# Editing a minibinder against a Pseudomonas DUF2528 family protein

The target is a DUF2528 family protein from Pseudomonas.

Target sequence: MQATPQHNDCSQKAPQPNIKQYLVKETWKEYQVTLEVNHDVLTEEVASLINGFWSNAADRLSSENGDVVRTVIRLFGQTMIYRMLSEGGAIFSTRTRSCITDENPGRFWTEDLHNEEGWGGTDPCPYGFCGIRVIAADVDTPSYDDVELAEVSNA

Starting binder: NRPLDDEEFVEELKKFFIRFYIDEYGEQIRRGEFSEEAREYLREELKVILKLLGISEERSKRIIEIFLQ

Folding the sequences together gives this model.
Amino acid sequence: MQATPQHNDCSQKAPQPNIKQYLVKETWKEYQVTLEVNHDVLTEEVASLINGFWSNAADRLSSENGDVVRTVIRLFGQTMIYRMLSEGGAIFSTRTRSCITDENPGRFWTEDLHNEEGWGGTDPCPYGFCGIRVIAADVDTPSYDDVELAEVSNA
Amino acid sequence: NRPLDDEEFVEELKKFFIRFYIDEYGEQIRRGEFSEEAREYLREELKVILKLLGISEERSKRIIEIFLQ
Repeated sequence: MQATPQHNDCSQKAPQPNIKQYLVKETWKEYQVTLEVNHDVLTEEVASLINGFWSNAADRLSSENGDVVRTVIRLFGQTMIYRMLSEGGAIFSTRTRSCITDENPGRFWTEDLHNEEGWGGTDPCPYGFCGIRVIAADVDTPSYDDVELAEVSNA
Repeated sequence: NRPLDDEEFVEELKKFFIRFYIDEYGEQIRRGEFSEEAREYLREELKVILKLLGISEERSKRIIEIFLQ
């Protein structure tokens, strides 16, 4: 097993031919995150390590027909939606891959998850050890005006 | 999806090594009987992998001890 090389050029935006985008959408409420994945980083080996850190790894893998890379992308998205919901939601679209600008809201969410144990940290920027970053989100939680109160009758 | 505890995670790490390293140490991992050469190699490889996953040095030490029991 070779260690993943550290990538220090956060500002470079030259074309990377193995970059793909994925939509992870929650079925019922349709919460959505758009993920950008560097498949030169998120290899089968890296994905296997990440998937195996969390319970139910075999069940997740089976749901993706044995594709552990897709498994980890889906897991990242599911985890990101959960974290966004716990923080009151997130709605954004970012057009930059720069790691040096505070105007990239995807960076804050991405790094927050990258730094969780089992995800391998933020190096190399912007995709981290796991090779995944979030570039858009539509996780809109209900406001006070979106709910109604009714008394429940008892017999 | 909760994080695995140390013993559960060691079992997943064993599966990982068997899948990707079967030719050299796969049988020793399956048996749980390690030559000194295998112990030295796997200890160092585990340190690297666990550090990359962001696992603390203290937890990493426990995981390695369980793996190589």

All structures and binding effects described here come from computation rather than measurement.

## Trial 1: lysine in place of Arg2, aspartate in place of Glu45

The binder's Arg2, in the opening loop, rests against target Ser55 and hydrogen-bonds to it through the backbone. The binder's Glu45, in helix 3, has no lasting contact. With these replacements, the binder is predicted to bind less strongly than the parent sequence, the best design so far. Lys2 keeps the hydrogen bonds but loses the packing. That may matter, as may aspartate's poorer fit in helices.

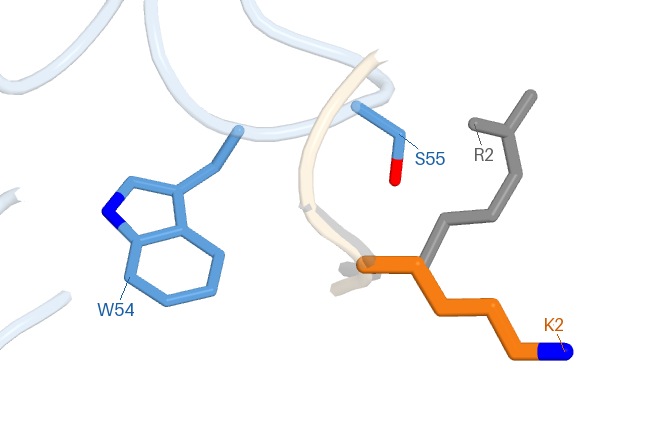
Lysine in place of Arg2 near target Trp54 and Ser55, with the old side chain gray, the new one orange and target residues blue. Only one of the repeated predictions is pictured each time, with dashes for its possible hydrogen bonds; the text follows the consensus of the predictions, so the two can differ.

## Trial 2: glutamate in place of Arg2, leucine in place of Phe16, phenylalanine in place of Leu53, aspartate in place of Lys61

Arg2 holds target Ser55, while Phe16 in helix 1 covers target Glu45, Ser48 and Leu49. Leu53 in helix 3 bonds backbone to backbone with target Gly118, and Lys61 has no steady partner. In the model, the target is engaged far worse than by the parent sequence. No reliable pose emerges, so the cause cannot be traced.

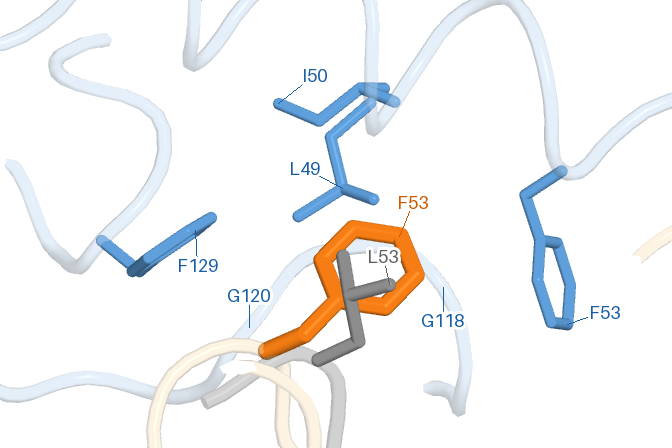
Phenylalanine in place of Leu53, near target Leu49, Gly118 and Phe129.

## Trial 3: tyrosine in place of Pro3, leucine in place of Ile49, tyrosine in place of Ile55, asparagine in place of Arg59

Pro3 lies against target Phe53 and Trp54, Ile49 against target Leu49, and Ile55 against target Phe53 and Glu117. Arg59 forms a salt bridge with that glutamate. The variant's affinity is estimated to be far lower than the parent's. Its placement is uncertain, but the bulky tyrosines may crowd target Phe53.

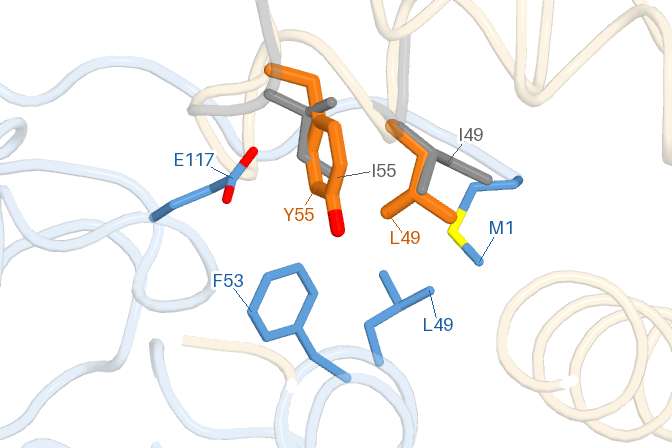
Tyrosine in place of Ile55 and leucine in place of Ile49, overlaid on the parent's pose near target Leu49, Phe53 and Glu117.

## Trial 4: aspartate in place of Phe9, methionine in place of Leu13, threonine in place of Phe16, arginine in place of Phe20

All sit in helix 1. Phe9 meets target Gly52 and Phe53, Leu13 grazes target Leu49, and Phe16 and Phe20 cover the target helix from Glu44 to Leu49. This binder is expected to bind far less strongly, and the model cannot place it confidently. Swapping a row of rings for polar groups probably removes much of the surface buried on binding.

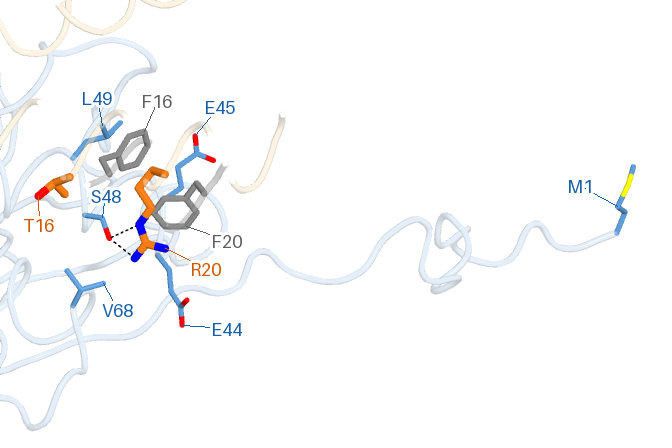
Arginine in place of Phe20 and threonine in place of Phe16, near target Glu44, Glu45, Ser48 and Leu49.

## Trial 5: tryptophan in place of Pro3, isoleucine in place of Tyr21

Pro3 touches target Phe53 and Trp54, while Tyr21, in a loop, has no steady contact. The target is predicted to be engaged far worse. Trp3 meets the same rings and Leu53 gains contacts, but Phe9 leaves target Gly52. Losing proline's rigidity may unsettle the loop, though neither replacement is isolated.

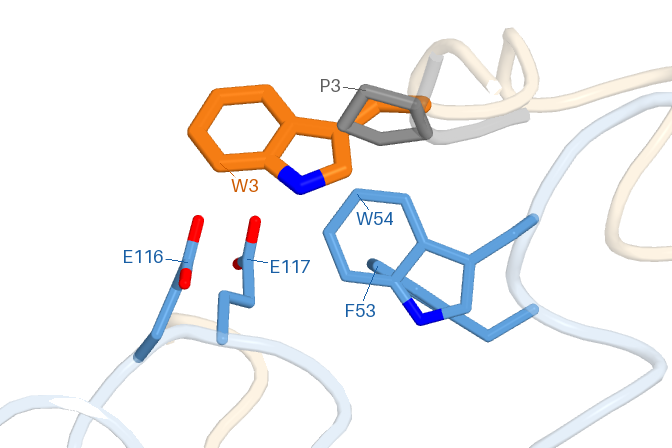
Tryptophan in place of Pro3, near target Phe53 and Trp54.

## Trial 6: valine in place of Ile49, tyrosine in place of Arg59

Ile49 presses on target Leu49, and Arg59 in helix 4 pairs with target Glu117. Estimated affinity falls far below the parent's. Val49 keeps its partner, Tyr59 only brushes the glutamate, and Phe9 again leaves target Gly52, although Leu53 gains contacts. Valine, one carbon shorter, may underfill its site, but this trial cannot separate that from the lost salt bridge.

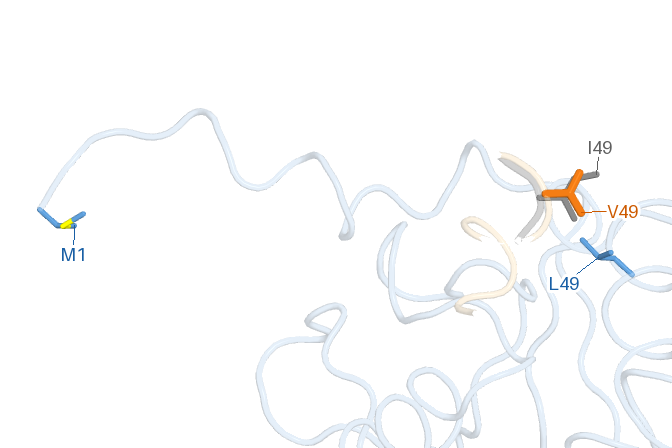
Valine in place of Ile49, near target Met1 and Leu49.

## Trial 7: alanine in place of Val10, asparagine in place of Leu52

Val10 in helix 1 makes no steady contact, and Leu52 in helix 3 leans on target Phe129. The edited binder is predicted to bind more strongly and becomes the parent sequence. Asn52 still meets target Phe129, and Leu53 now reaches target Leu49. Alanine's preference for helices or a closer seating of helix 3 could be responsible.

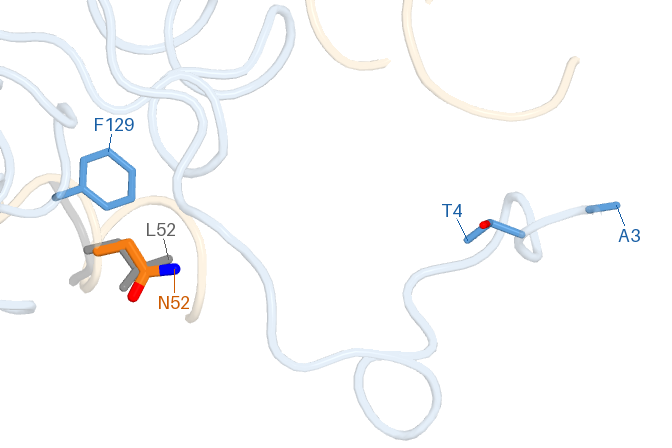
Asparagine in place of Leu52, near target Phe129.

## Trial 8: asparagine in place of Arg2, Phe16 and Leu53, tyrosine in place of Arg19

Arg2 holds target Ser55, and Arg19 forms a salt bridge with target Glu44. Phe16 and Leu53 both contact target Leu49. Modelled engagement is far worse than the parent's, with no dependable pose. Surrounding a hydrophobic leucine with polar amides is a plausible cause.

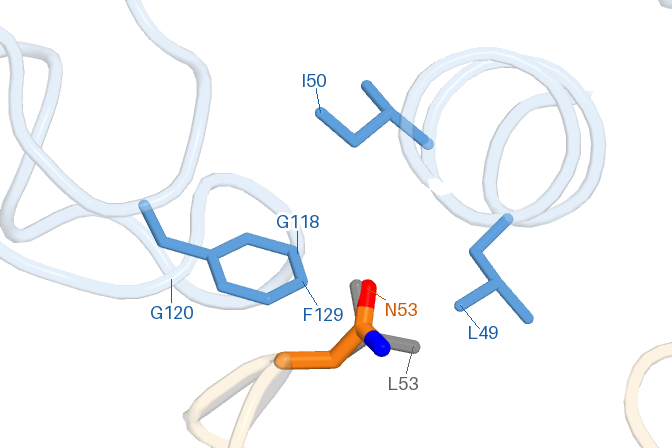
Asparagine in place of Leu53, overlaid on the parent's pose near target Leu49, Gly118 and Phe129.

## Trial 9: alanine in place of Leu4

Leu4, in the opening loop, bonds to the backbone of target Phe53 and lies against target Phe53, Trp54 and Ser55. Affinity is estimated to be higher, and this variant becomes the parent. Ala4 keeps the hydrogen bond but sheds packing. Asn1 gives up its bond to target Arg60, meeting target Trp54 and bonding to target Thr79. The smaller side chain seems to let the loop settle differently.

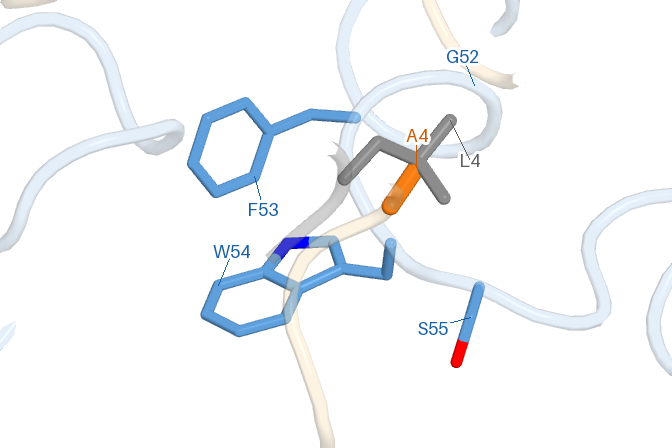
Alanine in place of Leu4, near target Phe53, Trp54 and Ser55.

## Trial 10: tyrosine in place of Phe16

Phe16 rests on target Glu45 and Leu49. The binder is expected to bind about as strongly, so the parent stays. Tyr16 has the same partners, suggesting that the ring does the work.

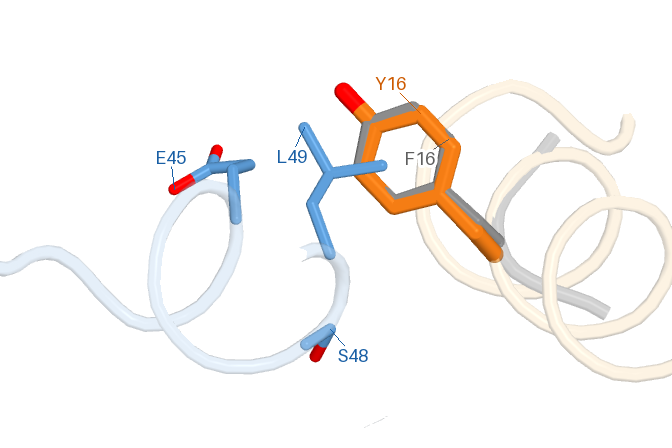
Tyrosine in place of Phe16, near target Glu45, Ser48 and Leu49.

## Trial 11: leucine in place of Phe9, arginine in place of Asn52, tyrosine in place of Leu53, valine in place of Ile55

Phe9 and Ile55 flank target Phe53. Asn52 and Leu53 touch target Phe129, and Leu53 also meets target Leu49 and Gly118. The target is predicted to be engaged far worse, and no trustworthy pose appears. The larger residues may overfill the space beside helix 3.

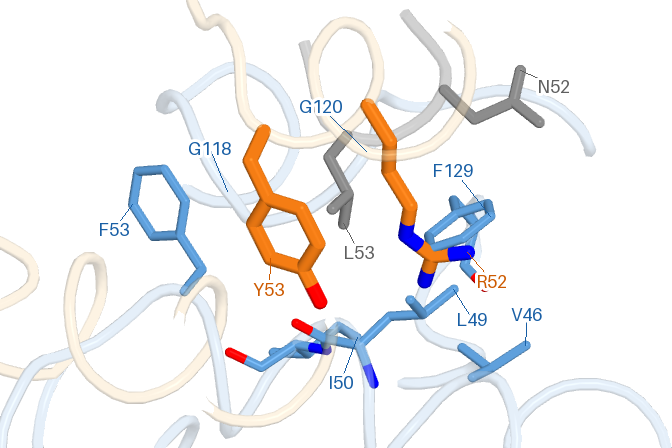
Arginine in place of Asn52 and tyrosine in place of Leu53, overlaid on the parent's pose near target Leu49, Gly118 and Phe129.

## Trial 12: tyrosine in place of Arg59

Arg59 pairs with target Glu117. Estimated affinity is close to that of the parent, which is retained. Tyr59 skims target Phe53 and Glu117, while Leu53 gains contacts with target Ile50 and Gly120. The salt bridge looks dispensable, which casts suspicion on Val49 in trial 6, although the parent has since changed.

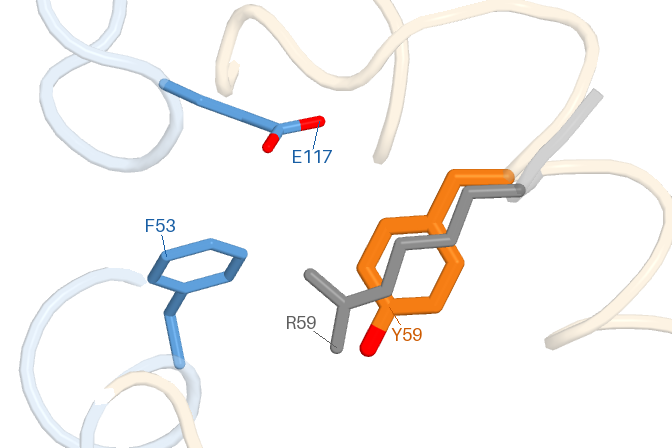
Tyrosine in place of Arg59, near target Phe53 and Glu117.

## Trial 13: tyrosine in place of Phe34

Phe34 sits in a loop with no lasting target contact. The binder is predicted to bind about as strongly, and the parent stays. Tyr34 is equally remote, so its hydroxyl probably has nothing to offer the interface.

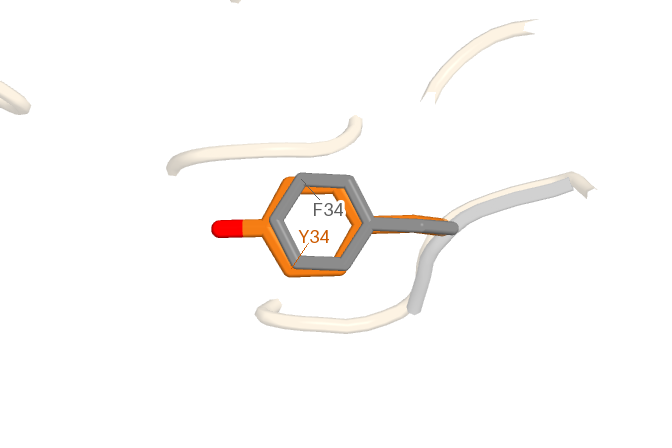
Tyrosine in place of Phe34, with no target residue close enough to draw.

## Trial 14: tyrosine in place of Phe16, proline in place of Ile22, aspartate in place of Glu27, valine in place of Ile55

Phe16 covers target Glu45 and Leu49, and Ile55 touches target Phe53 and Glu117. Ile22, in a loop, and Glu27, in helix 2, have no steady contacts. In the model the target is engaged better, making this the parent sequence.

Tyr16 and Tyr21 now both hydrogen-bond to target Glu45, whose carboxylate suits hydroxyl donors. Val55 retains only target Phe53, and Asn52 drifts from target Phe129. Since Tyr16 alone made no clear difference, Pro22 may help by shaping the loop that presents Tyr21, but the credit cannot be assigned.

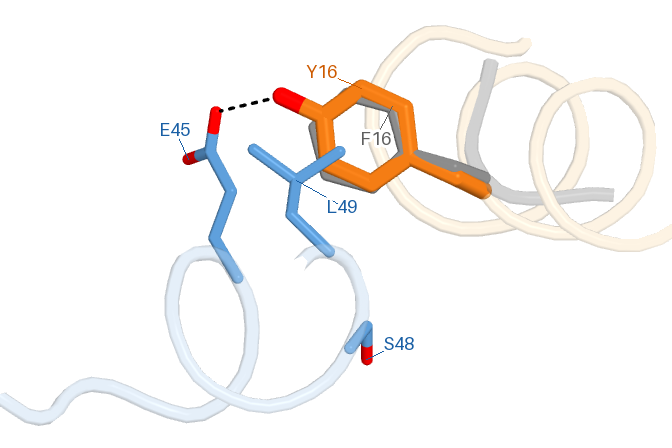
Tyrosine in place of Phe16, near target Glu45, Ser48 and Leu49.

## Trial 15: leucine in place of Asn1, tryptophan in place of Arg2

Asn1 touches target Trp54 and bonds to target Gln78 and Thr79, while Arg2 holds target Ser55. Affinity is estimated to be similar, leaving the parent unchanged. Leu1 trades hydrogen bonds for packing against target Leu75, apparently an even exchange. Trp2 preserves the backbone bonds, which need no particular side chain.

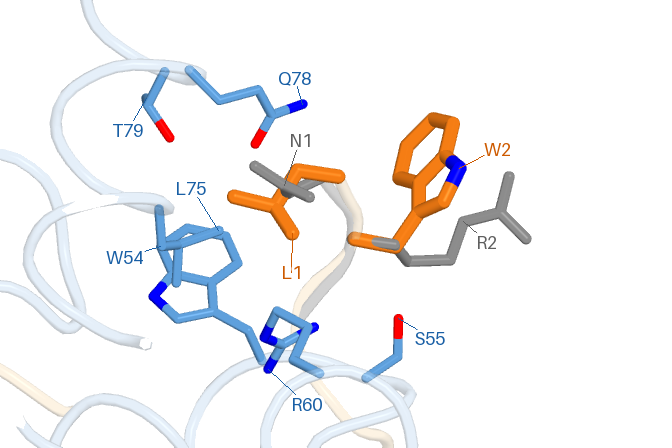
Leucine in place of Asn1 and tryptophan in place of Arg2, near target Trp54, Ser55 and Leu75.

## Trial 16: phenylalanine in place of Tyr16, alanine in place of Asn52

Tyr16 bonds to target Glu45 and lies on target Leu49, while Asn52 grazes target Gly120 and Phe129. The binder is expected to bind about as strongly, and the parent stays. Phe16 loses the hydrogen bond but keeps its packing, and Ala52 meets target Phe129. Neither polar group seems essential.

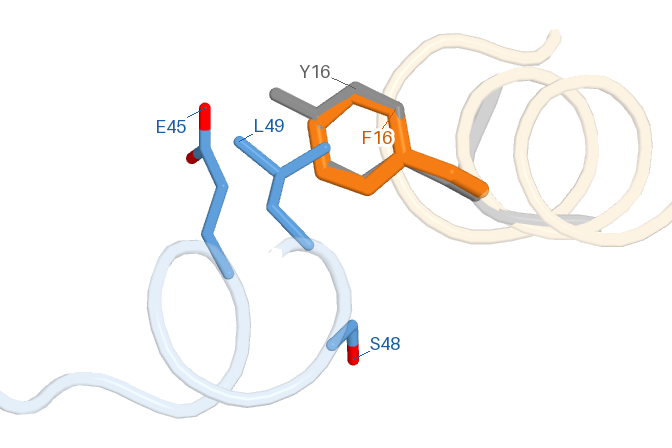
Phenylalanine in place of Tyr16, near target Glu45, Ser48 and Leu49.

## Trial 17: leucine in place of Ala4, tyrosine in place of Phe9, histidine in place of Phe20, asparagine in place of Arg59

Ala4 meets target Phe53 and Trp54, Phe9 meets target Gly52 and Phe53, and Phe20 covers target Glu44, Glu45 and Ser48. Arg59 pairs with target Glu117. Predicted engagement is far worse than the parent's.

Tyr9 and His20 add hydrogen bonds, to the backbone of target Leu49 and to target Ser48, but the salt bridge disappears. With Leu4 restored, Asn1 returns from target Trp54 and Thr79 to target Arg60, reversing the shift of trial 9. That probably contributes, as may the cost of stripping water from new polar groups.

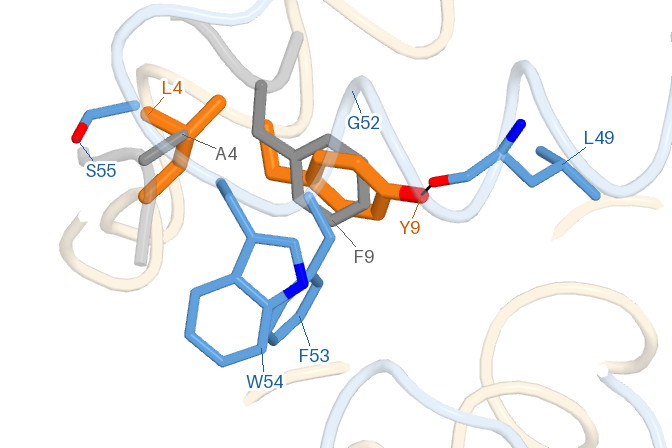
Leucine in place of Ala4 and tyrosine in place of Phe9, near target Leu49, Gly52, Phe53 and Trp54.

## Trial 18: arginine in place of Pro3, Glu12 and Phe20, phenylalanine in place of Ile49

Pro3 rests on target Phe53 and Trp54, and Glu12 on target Gly52 and Ala57. Phe20 covers target Glu44, Glu45 and Ser48, and Ile49 meets target Leu49. Estimated affinity is far lower, and the pose is unresolved. Long, charged side chains and a bulkier residue 49 may disrupt close packing.

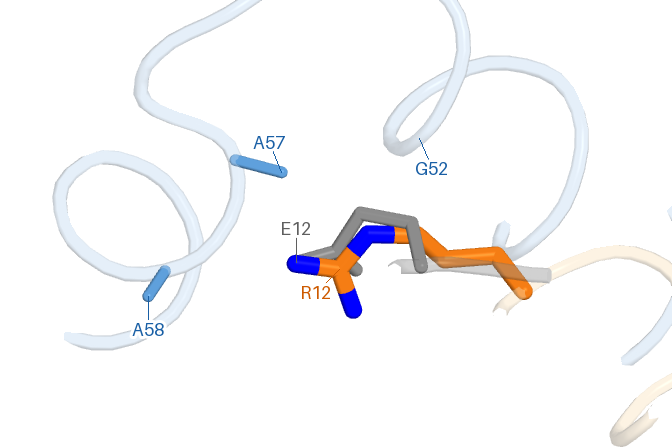
Arginine in place of Glu12, near target Gly52, Ala57 and Ala58.

## What the target wants from a binder

The best design comes from trial 14 and carries Ala4, Ala10, Tyr16, Pro22, Asp27, Asn52 and Val55. It is predicted to bind far better than the starting binder, with a confidently modelled interface.

Final sequence: NRPADDEEFAEELKKYFIRFYPDEYGDQIRRGEFSEEAREYLREELKVILKNLGVSEERSKRIIEIFLQ

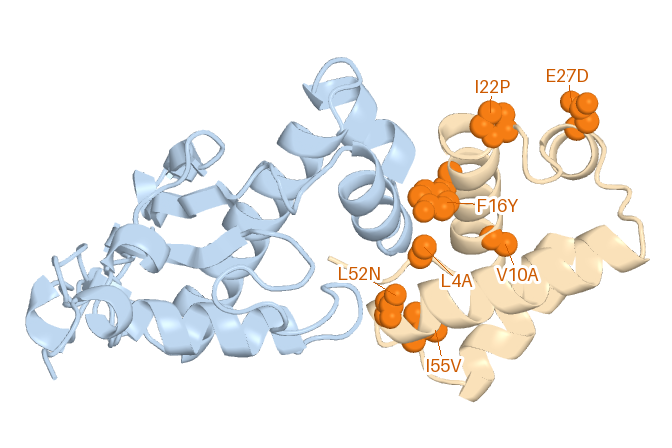
The final complex, with the target pale blue, the binder pale orange and side chains that differ from the start as orange spheres.

The predictions favor aromatic residues at binder positions 9, 16 and 20, along the target helix from Glu44 to Phe53. Phenylalanine or tyrosine serves at 16. Nearby, Arg19 and Tyr21 supply polar partners for target Glu44 and Glu45.

They also favor a compact opening loop, with Pro3 against target Phe53 and Trp54, a small residue at 4, and backbone hydrogen bonds from positions 2 and 4. The binder's Ile49 and Leu53 are best kept around target Leu49. Positions 1, 34, 52 and 59 tolerate some variation.

Combinations to avoid are those that make the aromatic row polar, replace Pro3, or alter Ile49 or Leu53. These warnings come from grouped replacements, so each position's share remains uncertain.